Engineer: The target is a phasin protein from the Telluria group.

Target sequence: MANPNMDGYWLAFSQAYFAADQERDYFEGLAKSSILEEDKIRFFQAALQLKGLVSQMESANAAAIDRFNKTSLKGPSDDTLATAKTLATAFAAKIAVTAKTQTAVTLTTKFLSEWTKLGAD

Starting binder: DDEEEEELLEELADEIEERAQRYIDRFVKRFGRFMKGGDEWDIDRLRDLLQTVRGPIIKTLKERERLLRRYRRRRRRDDDD

Backbone model:
């Protein structure tokens, strides 16, 4: 139960999750405040894509936690934790300052892919 | 403009702190059940863990406020023209 690597994994995920969800909220706010219909559609579409990506991040994390709990360690290895911290910190820092819709979706899609692969180890 | 942004963020400091705490509370409510079957003990532990990253959360909220403000300032100037 008290595997400190599991705590670190949760902490890393929480930082990435928050950053992605705040990006979704940012575009949702821009969509609501935009006057031009093309801008409303662009920002709303980005917010919807991020909402789906955030939901997939939740699923990937749940699957990883379930698998870790079925191992003898009851948590990720030291190497897996180190990678999780690096991925989450880099993603959170970059997405927090990303204002372009395509860039935000691309960065989050890449993070989801890397996180899913990491949790499958 | 940097000086003006810093003054605005100082004026919003309490609100940003409250938003950070609300995020922590919401995250705990959403994910607390996955930590050890979702009993009260697991929820409190997750909350304690998230308090250790309050600083990064606040930093993210400040960056989001800066970006939103810069966007709205550009839109206001365009409307005035």
């Amino acid at each position: 139960m008290a595997n400190p690597n599991m705590d670190g994994y949760w902490l890393a995920f929480s930082q990435a999750y928050f950053a992605a969800d705040q990006e979704r909220d940012y575009f949702e706010g821009l969509a609501k405040s935009s006057i031009l219909e093309e801008d409303k559609i662009r920002f709303f579409q980005a917010a919807l894509q991020l909402k789906g990506l955030v939901s997939q991040m939740e699923s990937a994390n749940a699957a990883a936690i379930d698998r870790f709990n079925k191992t003898s360690l009851k948590g990720p290895s030291d190497d897996t934790l180190a990678t999780a911290k690096t991925l989450a910190t880099a993603f959170a820092a970059k997405i927090a300052v990303t204002a372009k819709t395509q860039t935000a979706v691309t960065l989050t899609t890449k993070f989801l892919s890397e996180w899913t692969k990491l949790g499958a180890d | 403009d940097d000086e003006e942004e810093e003054e605005l963020l100082e004026e919003l400091a309490d609100e940003i702190e409250e938003r950070a705490q609300r995020y922590i509370d919401r995250f705990v409510k959403r994910f607390g059940r996955f930590m050890k079957g979702g009993d009260e003990w697991d929820i409190d532990r997750l909350r304690d863990l998230l308090q250790t990253v309050r600083g990064p959360i606040i930093k993210t909220l400040k960056e989001r406020e800066r970006l939103l403000r810069r966007y709205r300032r550009r839109r206001r100037r365009d409307d005035d023209d």

Analyst: None of these binders has been made or tested; all structures and binding effects are predictions.

Engineer: What does p.Leu50Thr/p.Pro56Val do to the binder?

Analyst: The predicted effect is negative. Leu50 only grazes target Leu11 and Ser14, whereas Thr50 hydrogen-bonds to target Trp10 and packs against Phe18. Position 56 makes no lasting contact either way, so the contacts don't explain the loss.

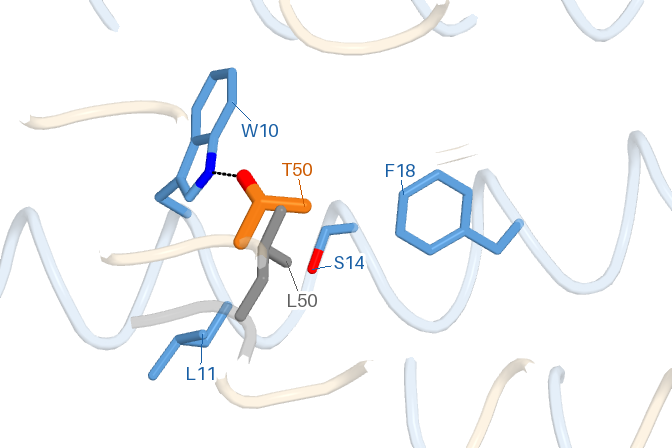
The p.Leu50Thr edit near target Trp10, Leu11, Ser14 and Phe18, with the old side chain gray, the new one orange and the target blue. In every panel, a dashed line is a polar contact in that particular model; some don't hold up in repeat predictions, and the text doesn't count them.

Engineer: And p.Arg30His/p.Pro56Ser?

Analyst: Predicted affinity decreases. Arg30 packs against target Glu58 and forms a salt bridge with it; His30 offers just a hydrogen bond. Ser56 brushes target Gln15. Either edit could be responsible, and both losing steps replace Pro56.

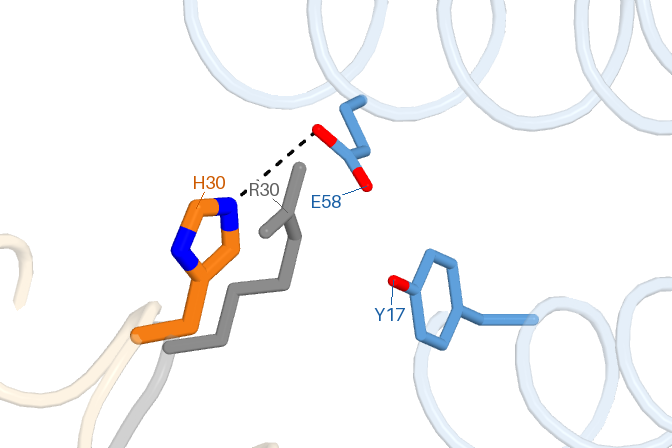
The p.Arg30His edit beside target Tyr17 and Glu58.

Engineer: What about p.Leu61Phe/p.Arg64Ser?

Analyst: It is predicted to bind far more weakly. In the second helix, Arg64 pairs with target Glu23, packs against Gln22, Tyr26 and Ala96, and hydrogen-bonds to the target backbone. Little Ser64 reaches only Gln22, while position 61 loses target Phe18. Both losses may contribute.

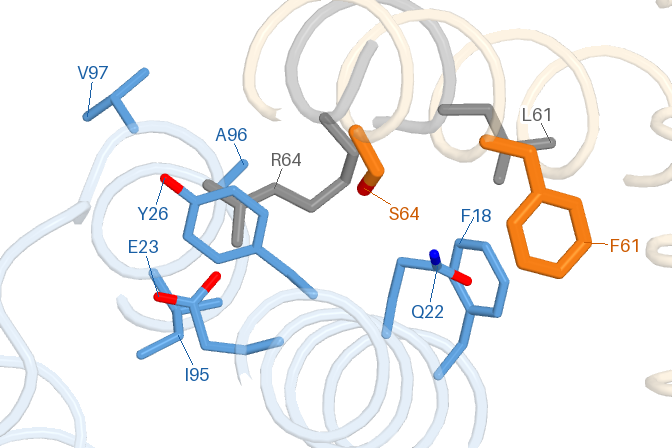
The p.Leu61Phe/p.Arg64Ser edits with target Phe18, Gln22, Glu23 and Tyr26.

Engineer: How does p.Arg45Ile/p.Asp79Thr fare?

Analyst: It is expected to hurt. Uncharged Ile45 cannot keep arginine's salt bridge to target Asp7, the likelier cause, since Thr79 gives up only a glancing contact with target Ile35.

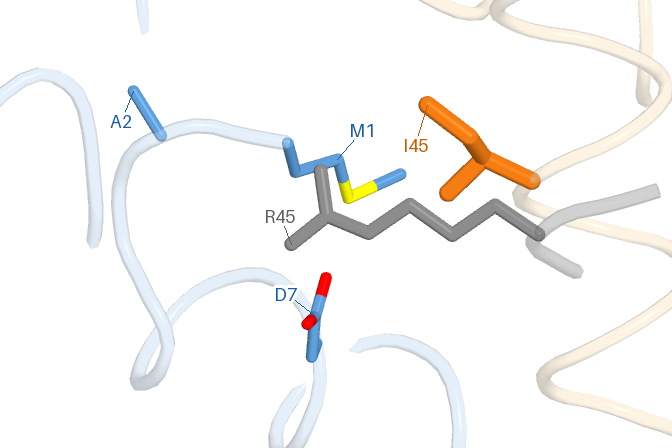
The p.Arg45Ile edit near target Asp7.

Engineer: Next is p.Tyr23Arg/p.Arg75Gln.

Analyst: Predicted affinity increases, making this the working design. In the first helix, Tyr23 packs against target Phe18 and hydrogen-bonds to the backbone. Arg23 keeps that packing, adds Gln22 and forms salt bridges with target Asp21 and Asp25, plausibly outweighing repulsion from target Arg24. Gln75 trades a salt bridge with target Asp39 for packing against Ser34 and Ile35 and a hydrogen bond to Ile35's backbone. The edits' shares can't be separated.

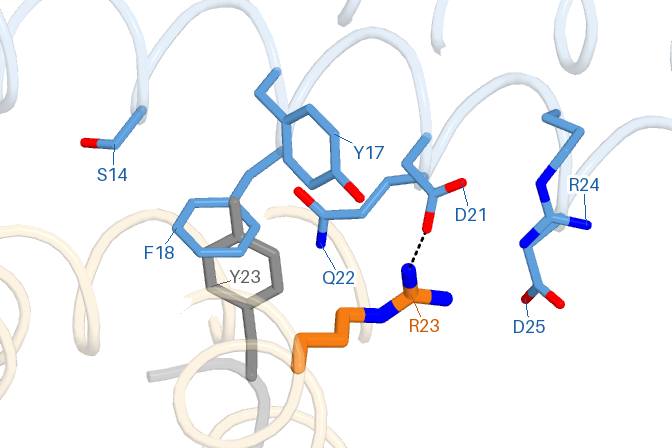
The p.Tyr23Arg edit among target Phe18, Asp21, Gln22, Arg24 and Asp25.

Engineer: From there, p.Arg45Met/p.Leu61Glu?

Analyst: The predicted effect is strongly negative, and the binder can't be placed reliably. Methionine cannot pair with target Asp7 as Arg45 does, and glutamate puts a charge where Leu61 skims target Gln22. Either might matter, but that is inference.

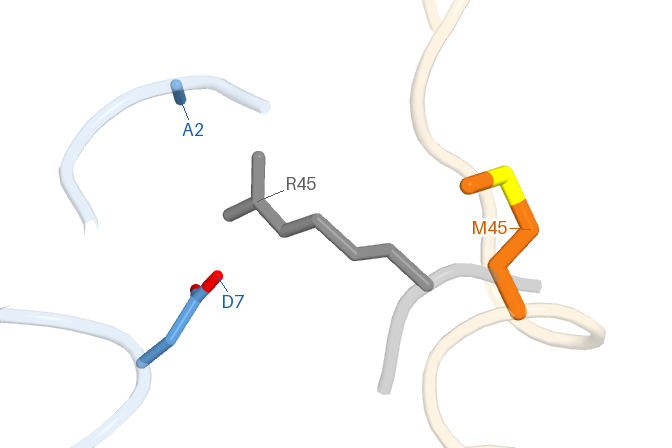
The p.Arg45Met edit, overlaid on the earlier design's pose, near target Ala2 and Asp7.

Engineer: What happens with p.Arg64Val/p.Asp79Arg?

Analyst: Predicted affinity decreases sharply. Val64 still touches target Tyr26 but loses arginine's salt bridge to Glu23 and its backbone hydrogen bonds to Ile95 and Ala96. Arg79 packs against target Ile35 just as aspartate does, so suspicion falls on position 64.

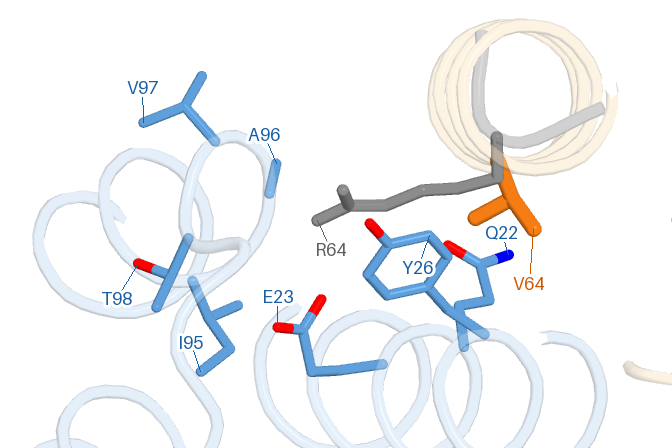
The p.Arg64Val edit near target Glu23, Tyr26, Ile95 and Ala96.

Engineer: And p.Met35Phe/p.Arg64His?

Analyst: This is predicted to bind more tightly and becomes the working design. In the binder's loop, Phe35 takes over methionine's packing against target Trp10, where an aromatic ring may fit better. His64 gives up arginine's salt bridge and backbone bonds but packs against target Gln22 and Tyr26. Binder Arg30 also gains a hydrogen bond to target Tyr17. The Glu23 bridge thus appears dispensable, though Phe35 could be offsetting a cost.

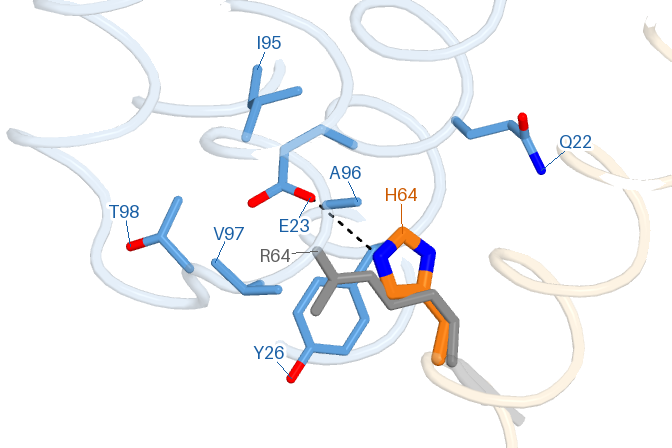
The p.Arg64His edit beside target Gln22, Glu23 and Tyr26.

Engineer: What of p.Val53Leu/p.Glu63Arg?

Analyst: Predicted affinity is about the same, so neither edit is kept. Leu53 extends valine's contact with target Phe18 to Leu11, Ser14 and Gln15, and Arg63 newly reaches target Val97, but binder Arg30 loses its bond to Tyr17. Extra contacts needn't mean tighter binding.

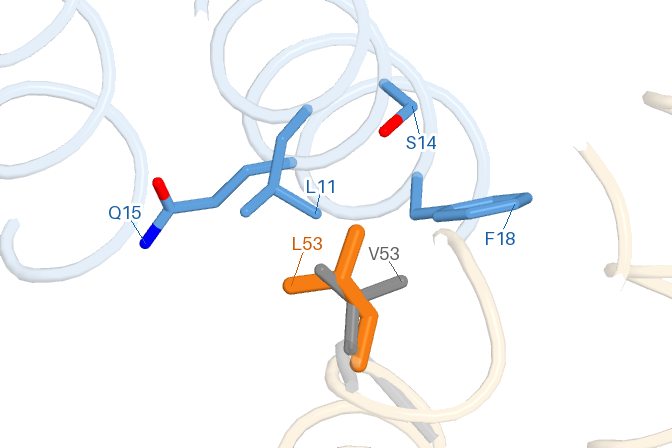
The p.Val53Leu edit with target Leu11, Ser14, Gln15 and Phe18.

Engineer: Then p.Ile24Glu/p.Asp79Glu?

Analyst: The predicted effect is neutral. Position 24 hardly meets target Phe18 with either side chain, and the longer Glu79 rests more fully against target Ile35. Both positions seem peripheral.

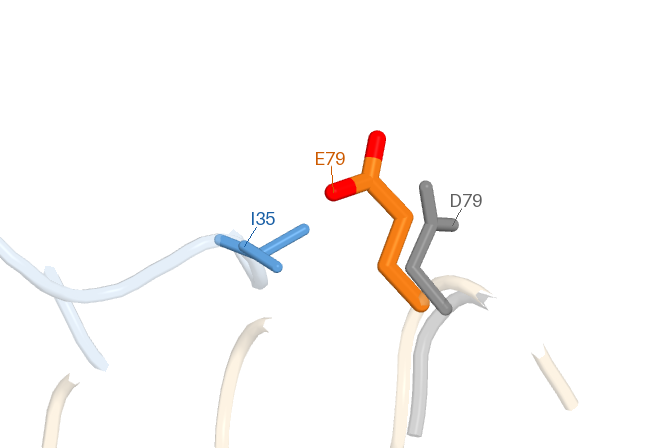
The p.Asp79Glu edit next to target Ile35.

Engineer: How about p.Glu63Arg/p.Leu67Glu?

Analyst: It is expected neither to help nor to hurt. Unlike glutamate, Arg63 packs against target Val97 and hydrogen-bonds to the backbone there and at Ala96. Glu67 retains leucine's contact with target Tyr26, perhaps through its aliphatic stem.

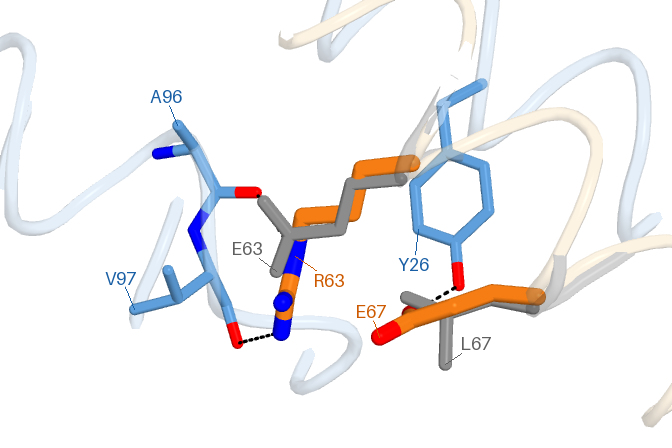
The p.Glu63Arg/p.Leu67Glu edits by target Tyr26, Ala96 and Val97.

Engineer: What does p.Arg30Lys/p.Tyr71His change?

Analyst: Little, in predicted affinity. Lys30 preserves the salt bridge to target Glu58 but not the bond to Tyr17. His71, another polar ring, keeps tyrosine's packing against target Leu30 and Ser33 and its hydrogen bond to Ser34.

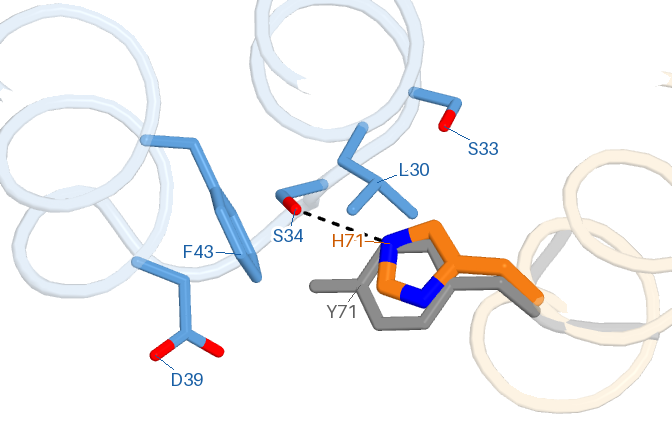
The p.Tyr71His edit near target Leu30, Ser33 and Ser34.

Engineer: And p.Thr60Tyr/p.His64Phe?

Analyst: That is expected to hurt badly. Thr60 simply rests against target Gln22; Tyr60 adds hydrogen bonds at Gln22 and Glu23 and reaches Ala96. However, Phe64 keeps only target Tyr26, and binder Leu49, Ile57 and Leu68 each lose a contact. Two bulkier rings a turn apart may unseat the helix.

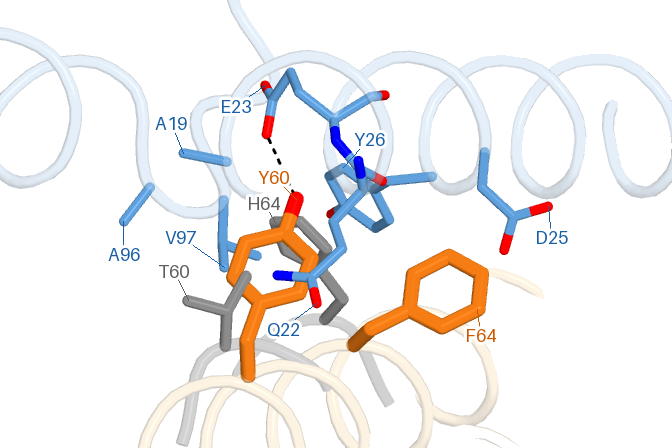
The p.Thr60Tyr/p.His64Phe edits with target Gln22, Glu23, Tyr26 and Ala96.

Engineer: What about p.Arg30Lys/p.Thr52Pro?

Analyst: It is predicted to bind about as tightly. Lys30 again pairs with target Glu58. Pro52 packs against target Leu11, which threonine merely grazes, while binder Leu49 loses that contact. Proline often disrupts helices, but no net cost shows here.

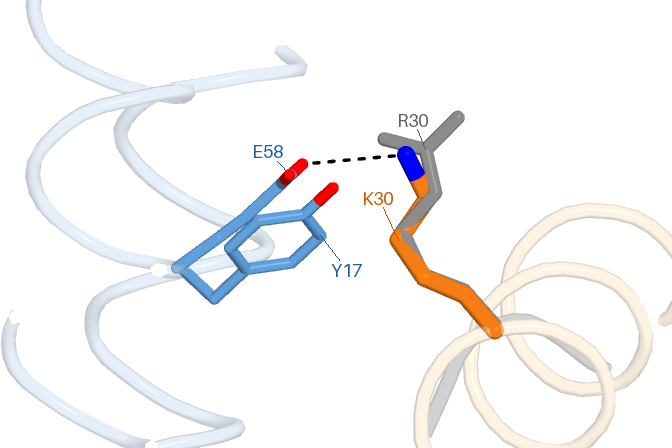
The p.Arg30Lys edit beside target Tyr17 and Glu58.

Engineer: How does p.Ala13Ser/p.Tyr71His do?

Analyst: Predicted affinity holds steady. Position 13 stays off the interface. His71 keeps the bond to target Ser34 and adds one to Leu30's backbone, while binder Arg72 loses its bond to target Ser33, as in the earlier His71 step.

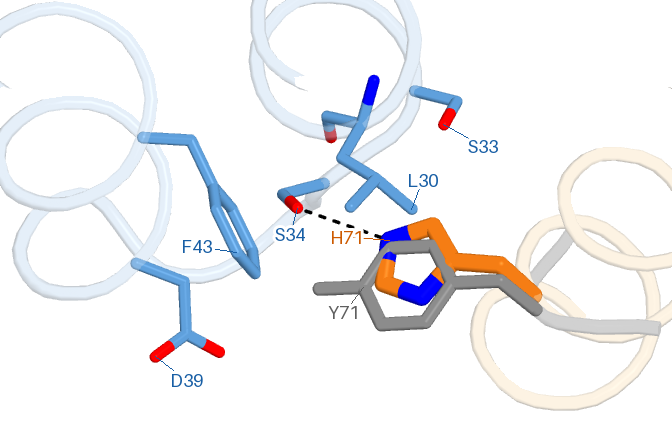
The p.Tyr71His edit with target Leu30, Ser33 and Ser34.

Engineer: And p.Arg23Tyr/p.Ile57Arg?

Analyst: The predicted effect is heavily negative, with no trustworthy pose. Tyrosine cannot form Arg23's salt bridges to target Asp21 and Asp25, and Arg57 puts a charge where isoleucine packs against target Phe18. The starting binder docks with Tyr23, which suggests Arg57 does much of the harm.

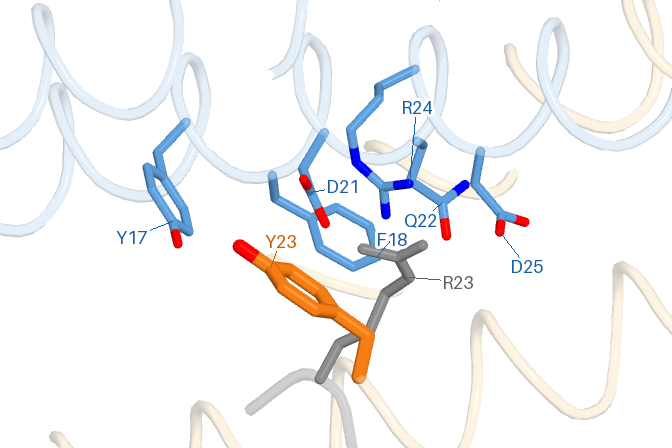
The p.Arg23Tyr edit near target Phe18, Asp21 and Asp25.

Engineer: What comes of p.Arg30Lys/p.Phe34Tyr?

Analyst: Predicted affinity barely moves. Lys30 maintains the bridge to target Glu58, and Tyr34 keeps phenylalanine's packing against target Trp10 while also touching Ala62. Either ring seems to serve.

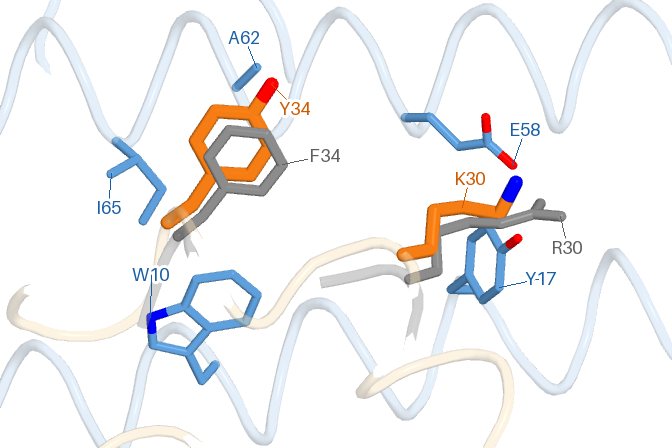
The p.Arg30Lys/p.Phe34Tyr edits with target Trp10, Glu58 and Ala62.

Engineer: And p.Arg30Gln/p.Leu50Ile?

Analyst: The predicted effect is neutral. Gln30 loses the salt bridge but hydrogen-bonds to both target Tyr17 and Glu58, while Ile50 packs against target Phe18 instead of skimming Ser14. Charge at position 30 may be optional, unless Ile50 compensates.

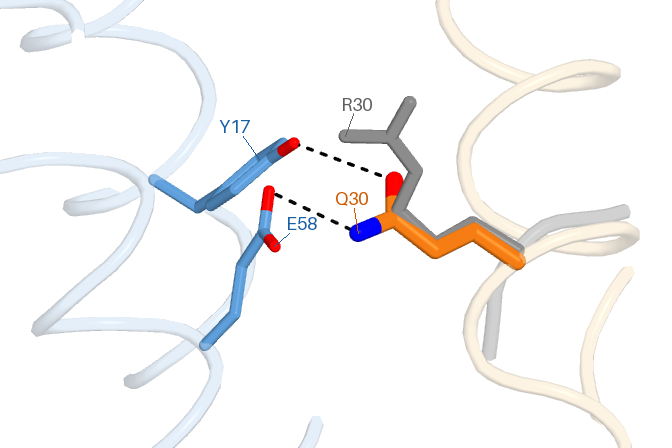
The p.Arg30Gln edit by target Tyr17 and Glu58.

Engineer: Which design is best overall?

Analyst: The working design, carrying p.Tyr23Arg/p.Met35Phe/p.Arg64His/p.Arg75Gln. It is predicted to bind far more tightly than the starting binder, with a confidently modelled interface.

Final binder: DDEEEEELLEELADEIEERAQRRIDRFVKRFGRFFKGGDEWDIDRLRDLLQTVRGPIIKTLKEHERLLRRYRRRQRRDDDD

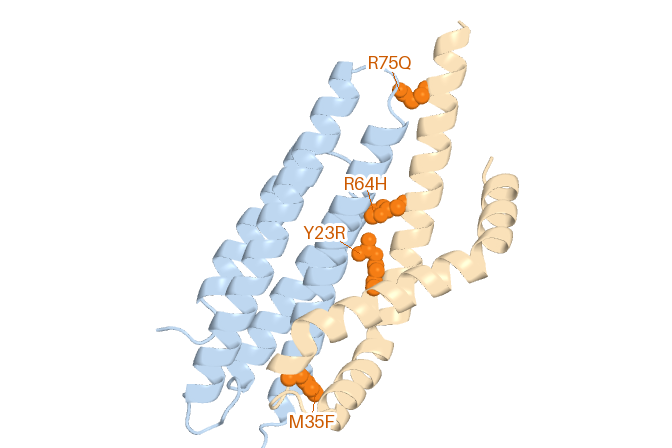
The final complex, with the target pale blue, the binder pale orange and side chains that differ from the start as orange spheres.

Engineer: So what does this target want from a binder?

Analyst: The predictions favor aromatic binder residues at 27, 31, 34 and 35 around target Trp10, with the first two also covering Phe13 and Tyr17. Nonpolar residues at 49, 53, 57 and 68 follow the target's Leu11, Phe18 and Tyr26. Arginines at binder 23 and 45 meet the target's aspartates, and a long polar side chain at 30 meets its Glu58. Further along the second helix, they favor histidine at 64, tyrosine or histidine at 71, and glutamine at 75.

They disfavor replacing binder Arg45 with a hydrophobic residue, putting charge at 57 or 61, shrinking 64 to serine or valine, placing large rings at both 60 and 64, and possibly replacing Pro56. Because every step pairs two edits, these preferences remain inferences.